The surface this binder covers is built mostly from helices, with a few loop residues alongside. It combines nonpolar side chains, including a tryptophan and a phenylalanine, with polar and positively charged ones. It belongs to a PIN domain-containing protein from a Verrucomicrobiales bacterium, and the binder is a helical miniprotein of 85 residues. All structures and outcomes here are computed predictions rather than laboratory measurements.

Target sequence: MKTAIDSSVLWCLIKRQPGFESWQQVLWRAGQDGELVVCPIVFAEISPAFTSANHTLQNLLKIGVRYEQLEPTSAYLAGEIHTAYRQAGGPRTNILPDFLIAAHARRQADRLAAVDRGYLRHFFPDLPVLAP

Starting binder: GPLDLEKKLMKEVKKLLKKVFKEMNDEKFKKKVKELYKKFIKEIKKVKKNYDKTGSEEKFEKLMEEAASRFMLNVLFLLMRFNAK

Backbone model:
Amino acid sequence: MKTAIDSSVLWCLIKRQPGFESWQQVLWRAGQDGELVVCPIVFAEISPAFTSANHTLQNLLKIGVRYEQLEPTSAYLAGEIHTAYRQAGGPRTNILPDFLIAAHARRQADRLAAVDRGYLRHFFPDLPVLAP
Amino acid sequence: GPLDLEKKLMKEVKKLLKKVFKEMNDEKFKKKVKELYKKFIKEIKKVKKNYDKTGSEEKFEKLMEEAASRFMLNVLFLLMRFNAK
């Protein structure tokens, strides 16, 4: 079992936002089930918390999380969904990072651990979402 | 047996604690790790009490390994937080 992790989960853990203990338990169980990964977009979004690329990577590795490259097929899927979103009149100009994260999980993992699920249910109905 | 497993797991826990305290020499971090450790010890006592009632070595091993694994990972989550800006 391979679990991709969204930035929302990592920020919850780092800032100890309400519910962080439940996420610790969820990620502990997910790590028992298999691999934990982040795509490059999540890595970039979390990088402001740390002082360098290596510092970011080493702190993720401490909690069992690997960095995983984005494959062209995942990037292409995100682009397809983004085009459909814009053609349907989607108002958000900054949603492509969300689609890249979800497309990576859809193509390269078995599920996505994420705090917010609204766009996932609509645009990625076949992507399992892991939550507390 | 159960005593051998407990000794092995506590050795692994001690090794991790030495490593993380060397990396993060911060009194607030150390205090929070000690709070986690107290909760871990309470959990271990409950697992031993369950073993006294059930005699199940398989359940004892599973629960002990899980408790130690969760504690050690929770310490590493805390370390990540203290390493963050």

The binder makes most of its contacts through helix 3, which runs from target W28, past I63 and K62, toward A49 and F50. Each mutant is made from, and compared with, the best design so far, called the template.

What happens with E66→T + R70→I + R81→Q, which removes three charges from binder helix 3?

Result: The mutant scores far below the template. Binder E66 and R70 originally rest on target W28, and R81 on target R16. Now T66 lies against target A49 and F50, I70 grazes N59 and K62, and Q81 brushes W28. The helix appears to have turned end for end, a change that cannot be pinned on any single mutation.

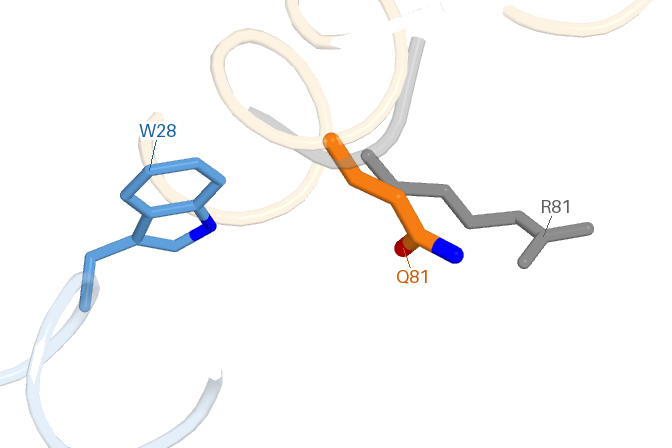
R81→Q near target W28, with the old binder laid onto the new pose, the old side chain in gray, the new one in orange and target residues in blue. These views use one predicted model apiece and draw its polar contacts as dashes; the description keeps to bonds found in a majority of the models.

How does A84→L, in the binder's tail, fare?

Result: It scores far below the template. Alanine touches target F50, and leucine reaches I14 and A49 as well. Its neighbors shift, however: binder N83 and K85 gain other contacts but stop packing against target N59 and A49, respectively. The added bulk may unseat the tail.

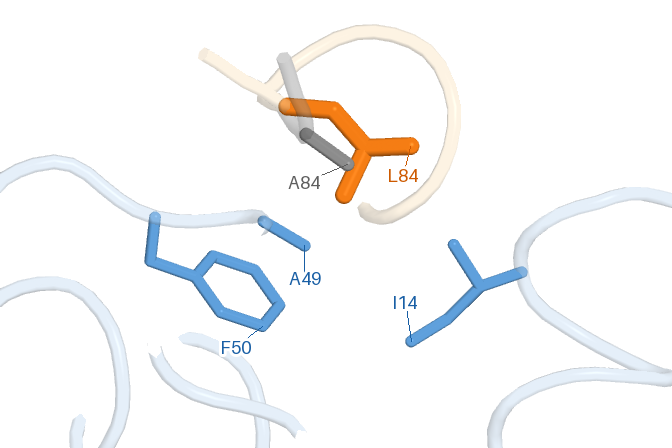
A84→L beside target I14, A49 and F50.

What does R70→H do to helix 3?

Result: This mutant scores below the template. Both side chains lie against target W28, so the contacts leave the drop unexplained. Arginine's longer reach and positive charge may suit the aromatic ring better.

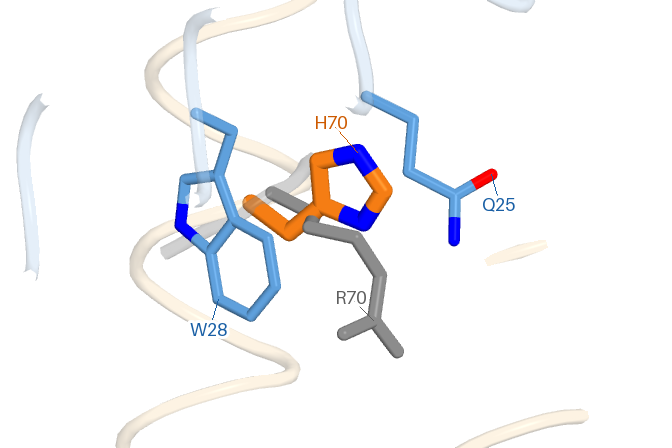
R70→H with target Q25 and W28.

What follows from K8→E, a charge reversal in helix 1?

Result: The mutant scores about level with the template, which stays as it is. Neither residue makes a lasting contact with the target, which probably explains the indifference.

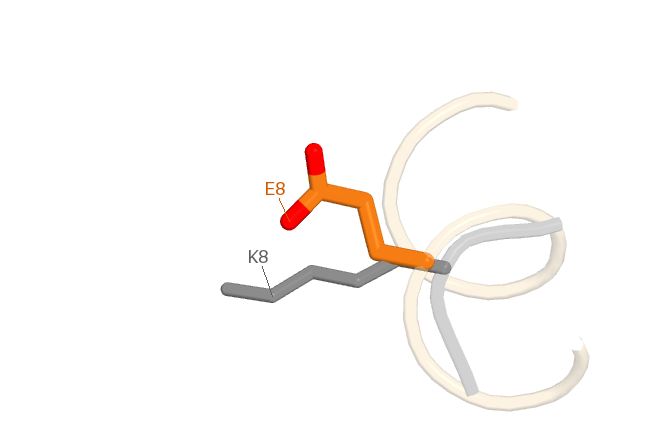
K8→E, with no target residue near enough to draw.

How does the design respond to L76→A in helix 3?

Result: It scores about the same and is not adopted. Alanine still touches target K62, and binder M80 picks up target I14. Leucine's bulk seems dispensable here.

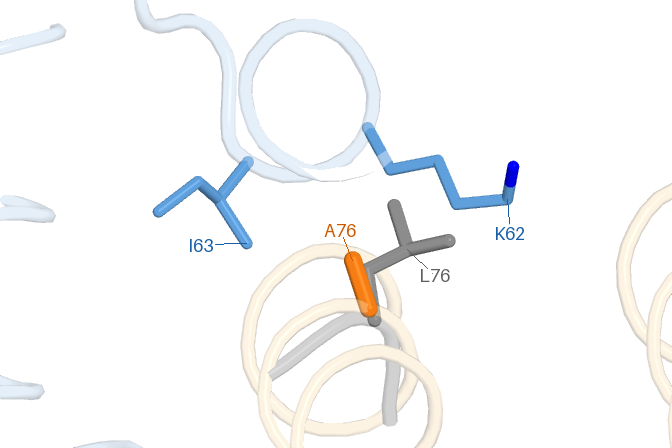
L76→A next to target K62 and I63.

What about R81→Y + A84→Q + K85→W, around the binder's C terminus?

Result: The combination scores below the template. Y81 stays against target R16 without the charge repulsion, while Q84 leaves target F50 and hydrogen bonds to K15 and the I14 backbone. W85 keeps the backbone hydrogen bond to target A49 but no longer packs against that residue. The losses along the tail may outweigh the new bonds, though the three effects cannot be separated.

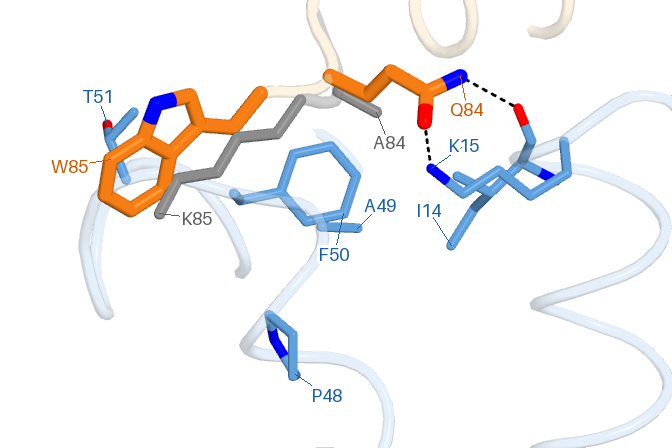
K85→W and A84→Q among target I14, K15, P48, A49, F50 and T51.

Where does E66→D + L73→H + L76→I, along helix 3, leave the design?

Result: It scores below the template. D66 still meets target W28, and I76 touches I63 as well as K62. Binder L73 spans target W28 and I63, whereas histidine keeps W28, loses I63 and hydrogen bonds to the Q24 backbone. A polar ring in this greasy spot is a plausible cost, but it is not tested alone.

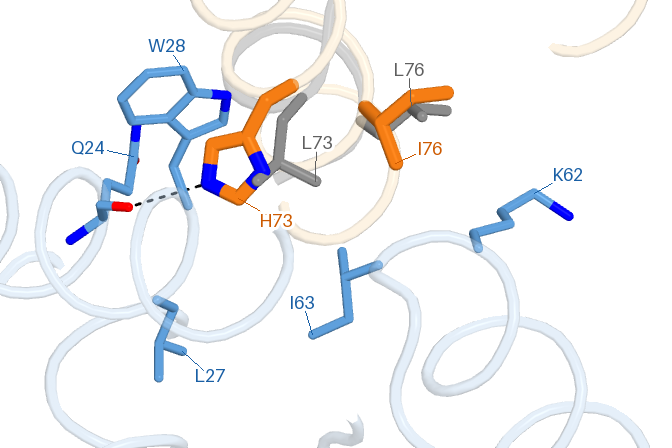
L73→H and L76→I with target Q24, L27, W28, K62 and I63.

What comes of E23→Y + M80→Q + N83→L?

Result: This mutant scores far below the template, and it cannot be placed reliably on the target. In the template, binder E23 forms a salt bridge with target K62, M80 nestles among F50, N59 and I63, and N83 hydrogen bonds to N59. Each mutation changes the chemistry behind one of these contacts, so any or all could be responsible.

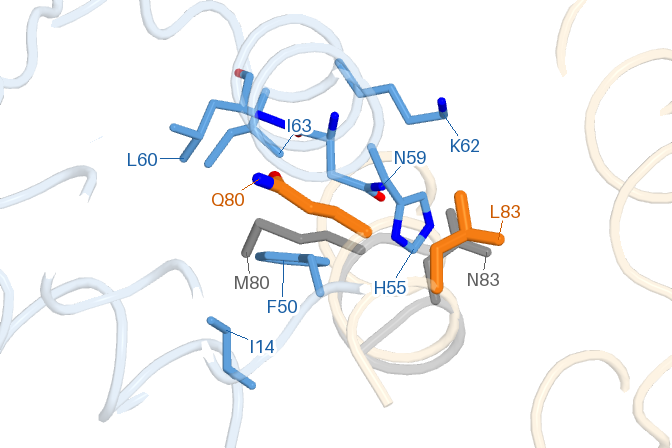
M80→Q and N83→L laid onto the template's pose, near target residues including F50, N59 and I63.

How does the tail take A84→S?

Result: The mutant scores on a par with the template, so alanine stays. Serine keeps the contact with target F50 and adds A49. Set beside the leucine mutant, this suggests that small size matters more than polarity at binder position 84.

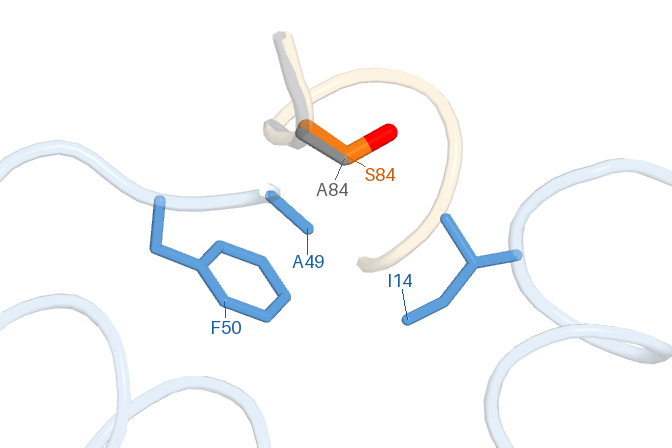
A84→S beside target I14, A49 and F50.

What is the effect of F77→N in helix 3?

Result: It scores far below the template, with no dependable binding pose predicted. The phenylalanine ring sits among target L13, Q24, L27 and I63, a largely nonpolar pocket. Asparagine is smaller and polar, so the binder probably loses a central anchor.

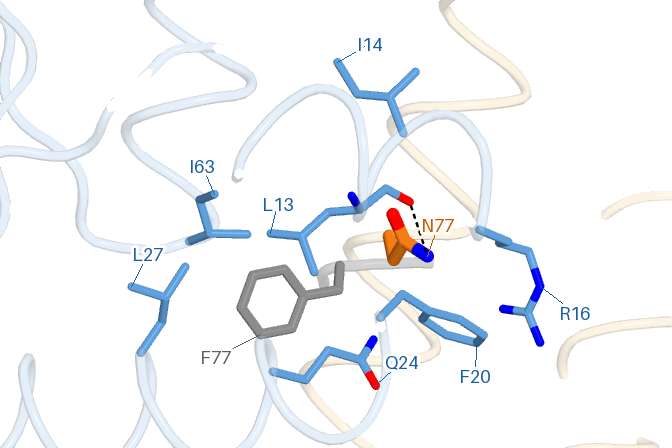
F77→N amid target L13, I14, R16, F20, Q24, L27 and I63.

How does L79→Y, two residues along, compare?

Result: This mutant scores far below the template. Tyrosine leans on target K62 just as leucine does, but binder K19 now comes close to that same lysine, and binder N83 gains contacts with target H55. The larger ring may shift the binder and bring the two positive charges together.

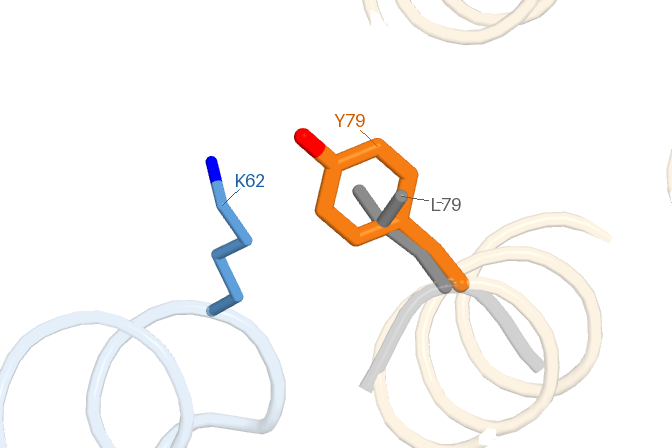
L79→Y against target K62.

What does K85→I do at the tip of the tail?

Result: The design scores far below the template. The backbone hydrogen bond to target A49 survives, but isoleucine trades target T51 for F50, and binder A84 loses its own contact with F50. A branched side chain may seat the tail less well, although these modest shifts hardly explain so large a drop.

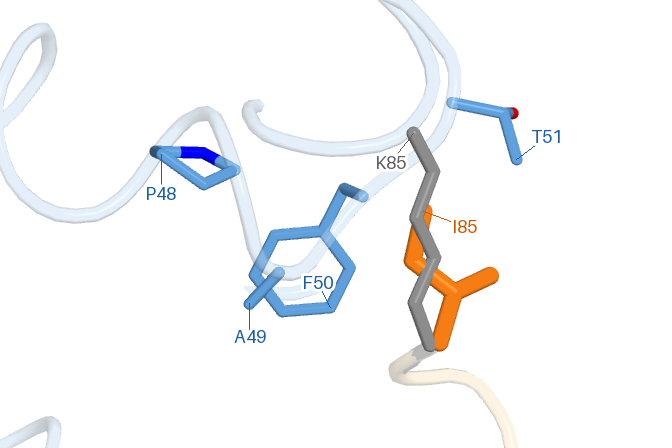
K85→I with target P48, A49, F50 and T51.

What happens with L76→N, which puts an amide on helix 3?

Result: The mutant scores above the template and takes its place. Asparagine keeps leucine's packing against target K62 and adds a hydrogen bond to its backbone, while binder N74 gains one to target Q24. Since alanine makes little difference here, the gain probably comes from the new polar contacts rather than from removing leucine.

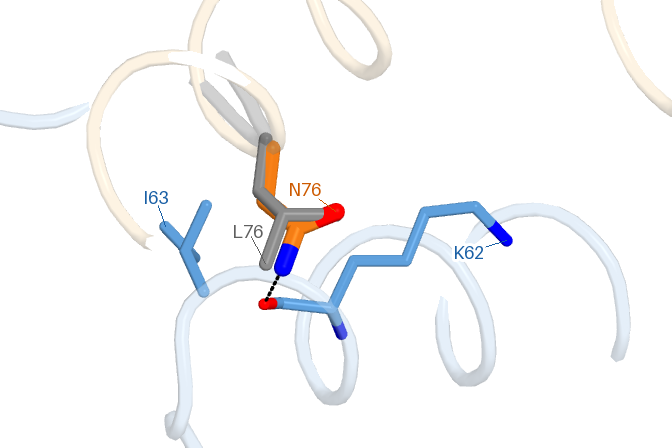
L76→N next to target K62 and I63.

With binder N76 in place, how does R70→L fare?

Result: It scores below the template. Leucine touches target Q25 and W28, as arginine does in this template, but the hydrogen bond from binder N74 to target Q24 disappears. With histidine also falling short, arginine seems to offer more than packing, perhaps an attraction between its charge and the tryptophan ring.

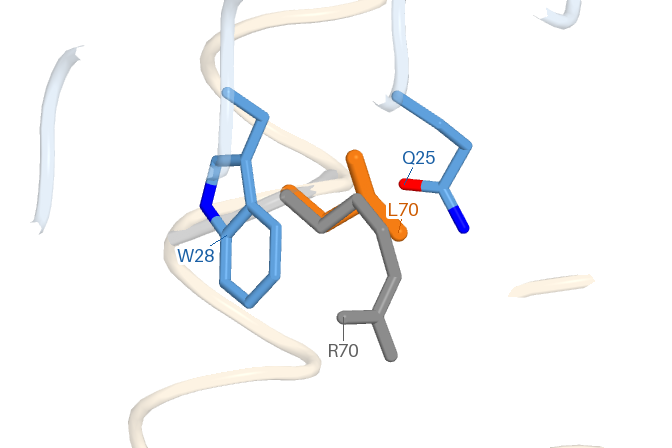
R70→L with target Q25 and W28.

What comes of K32→E + V75→I + R81→V, spread over helices 2 and 3?

Result: This mutant scores above the template, and all three mutations are carried forward. Binder K32 and R81 both hold positive charge near target R16. Now E32 forms a salt bridge with it, and V81 rests against I14 and R16, though it gives up arginine's hydrogen bonds to target Q24 and the L13 backbone. Position 75 has no lasting target contact before or after. Better charge matching is the likely reason, but no mutation is isolated.

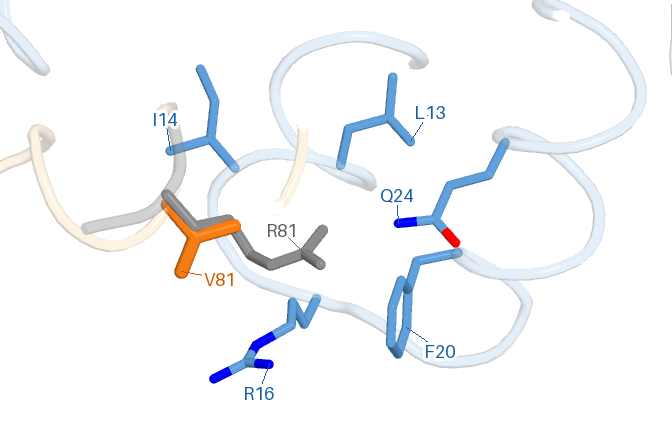
R81→V among target L13, I14, R16, F20 and Q24.

How does the design respond to K11→R + F77→A + N83→L?

Result: It scores far below the template, and its position on the target becomes uncertain. Binder K11 has no regular target contact to lose, but alanine removes the ring from the nonpolar pocket, and leucine cannot make asparagine's hydrogen bond to target N59. The earlier F77→N mutant suggests that losing the ring could be enough, though the other mutations may contribute.

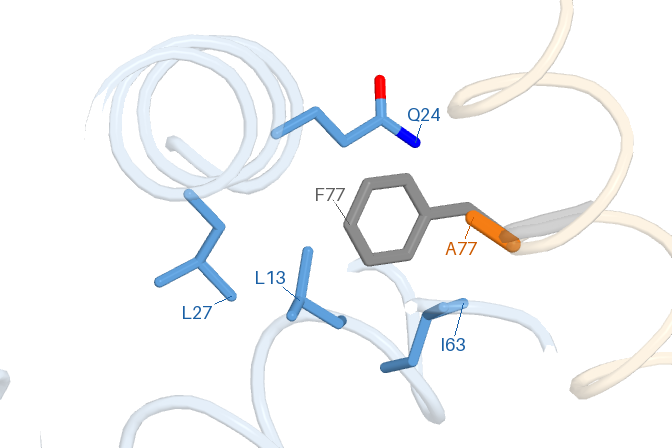
F77→A laid onto the template's pose, with target L13, Q24, L27 and I63.

The best design overall carries K32→E + V75→I + L76→N + R81→V. It scores far above the starting binder, and its interface is predicted with confidence.

Final binder: GPLDLEKKLMKEVKKLLKKVFKEMNDEKFKKEVKELYKKFIKEIKKVKKNYDKTGSEEKFEKLMEEAASRFMLNINFLLMVFNAK

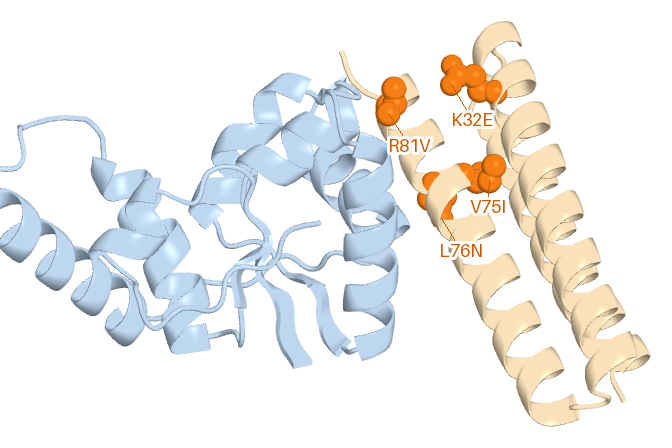
The whole final complex, with the target in pale blue, the binder in pale orange and side chains that differ from the start as orange spheres.

For this target, the predictions favor a helix with a nonpolar center: binder F77 in the pocket formed by target L13, Q24, L27 and I63, flanked by binder L73 and M80. The evidence is firmest for F77, since the other two change only in combinations. Against target W28, binder position 70 does better with arginine than with histidine or leucine.

Around that center, they favor matched polar groups. Binder N76 bonds to the backbone of target K62, binder E23 pairs with that lysine's charge, and binder N83 bonds to target N59. Near target R16, the favored combination is an acid at binder position 32 and a small nonpolar residue at 81. The tail fares best with a small residue at 84 and lysine at 85.

The predictions argue against removing the ring at binder position 77, adding bulk at 79 or 84, placing isoleucine at 85 and, more tentatively, crowding positive charge near target R16 or K62.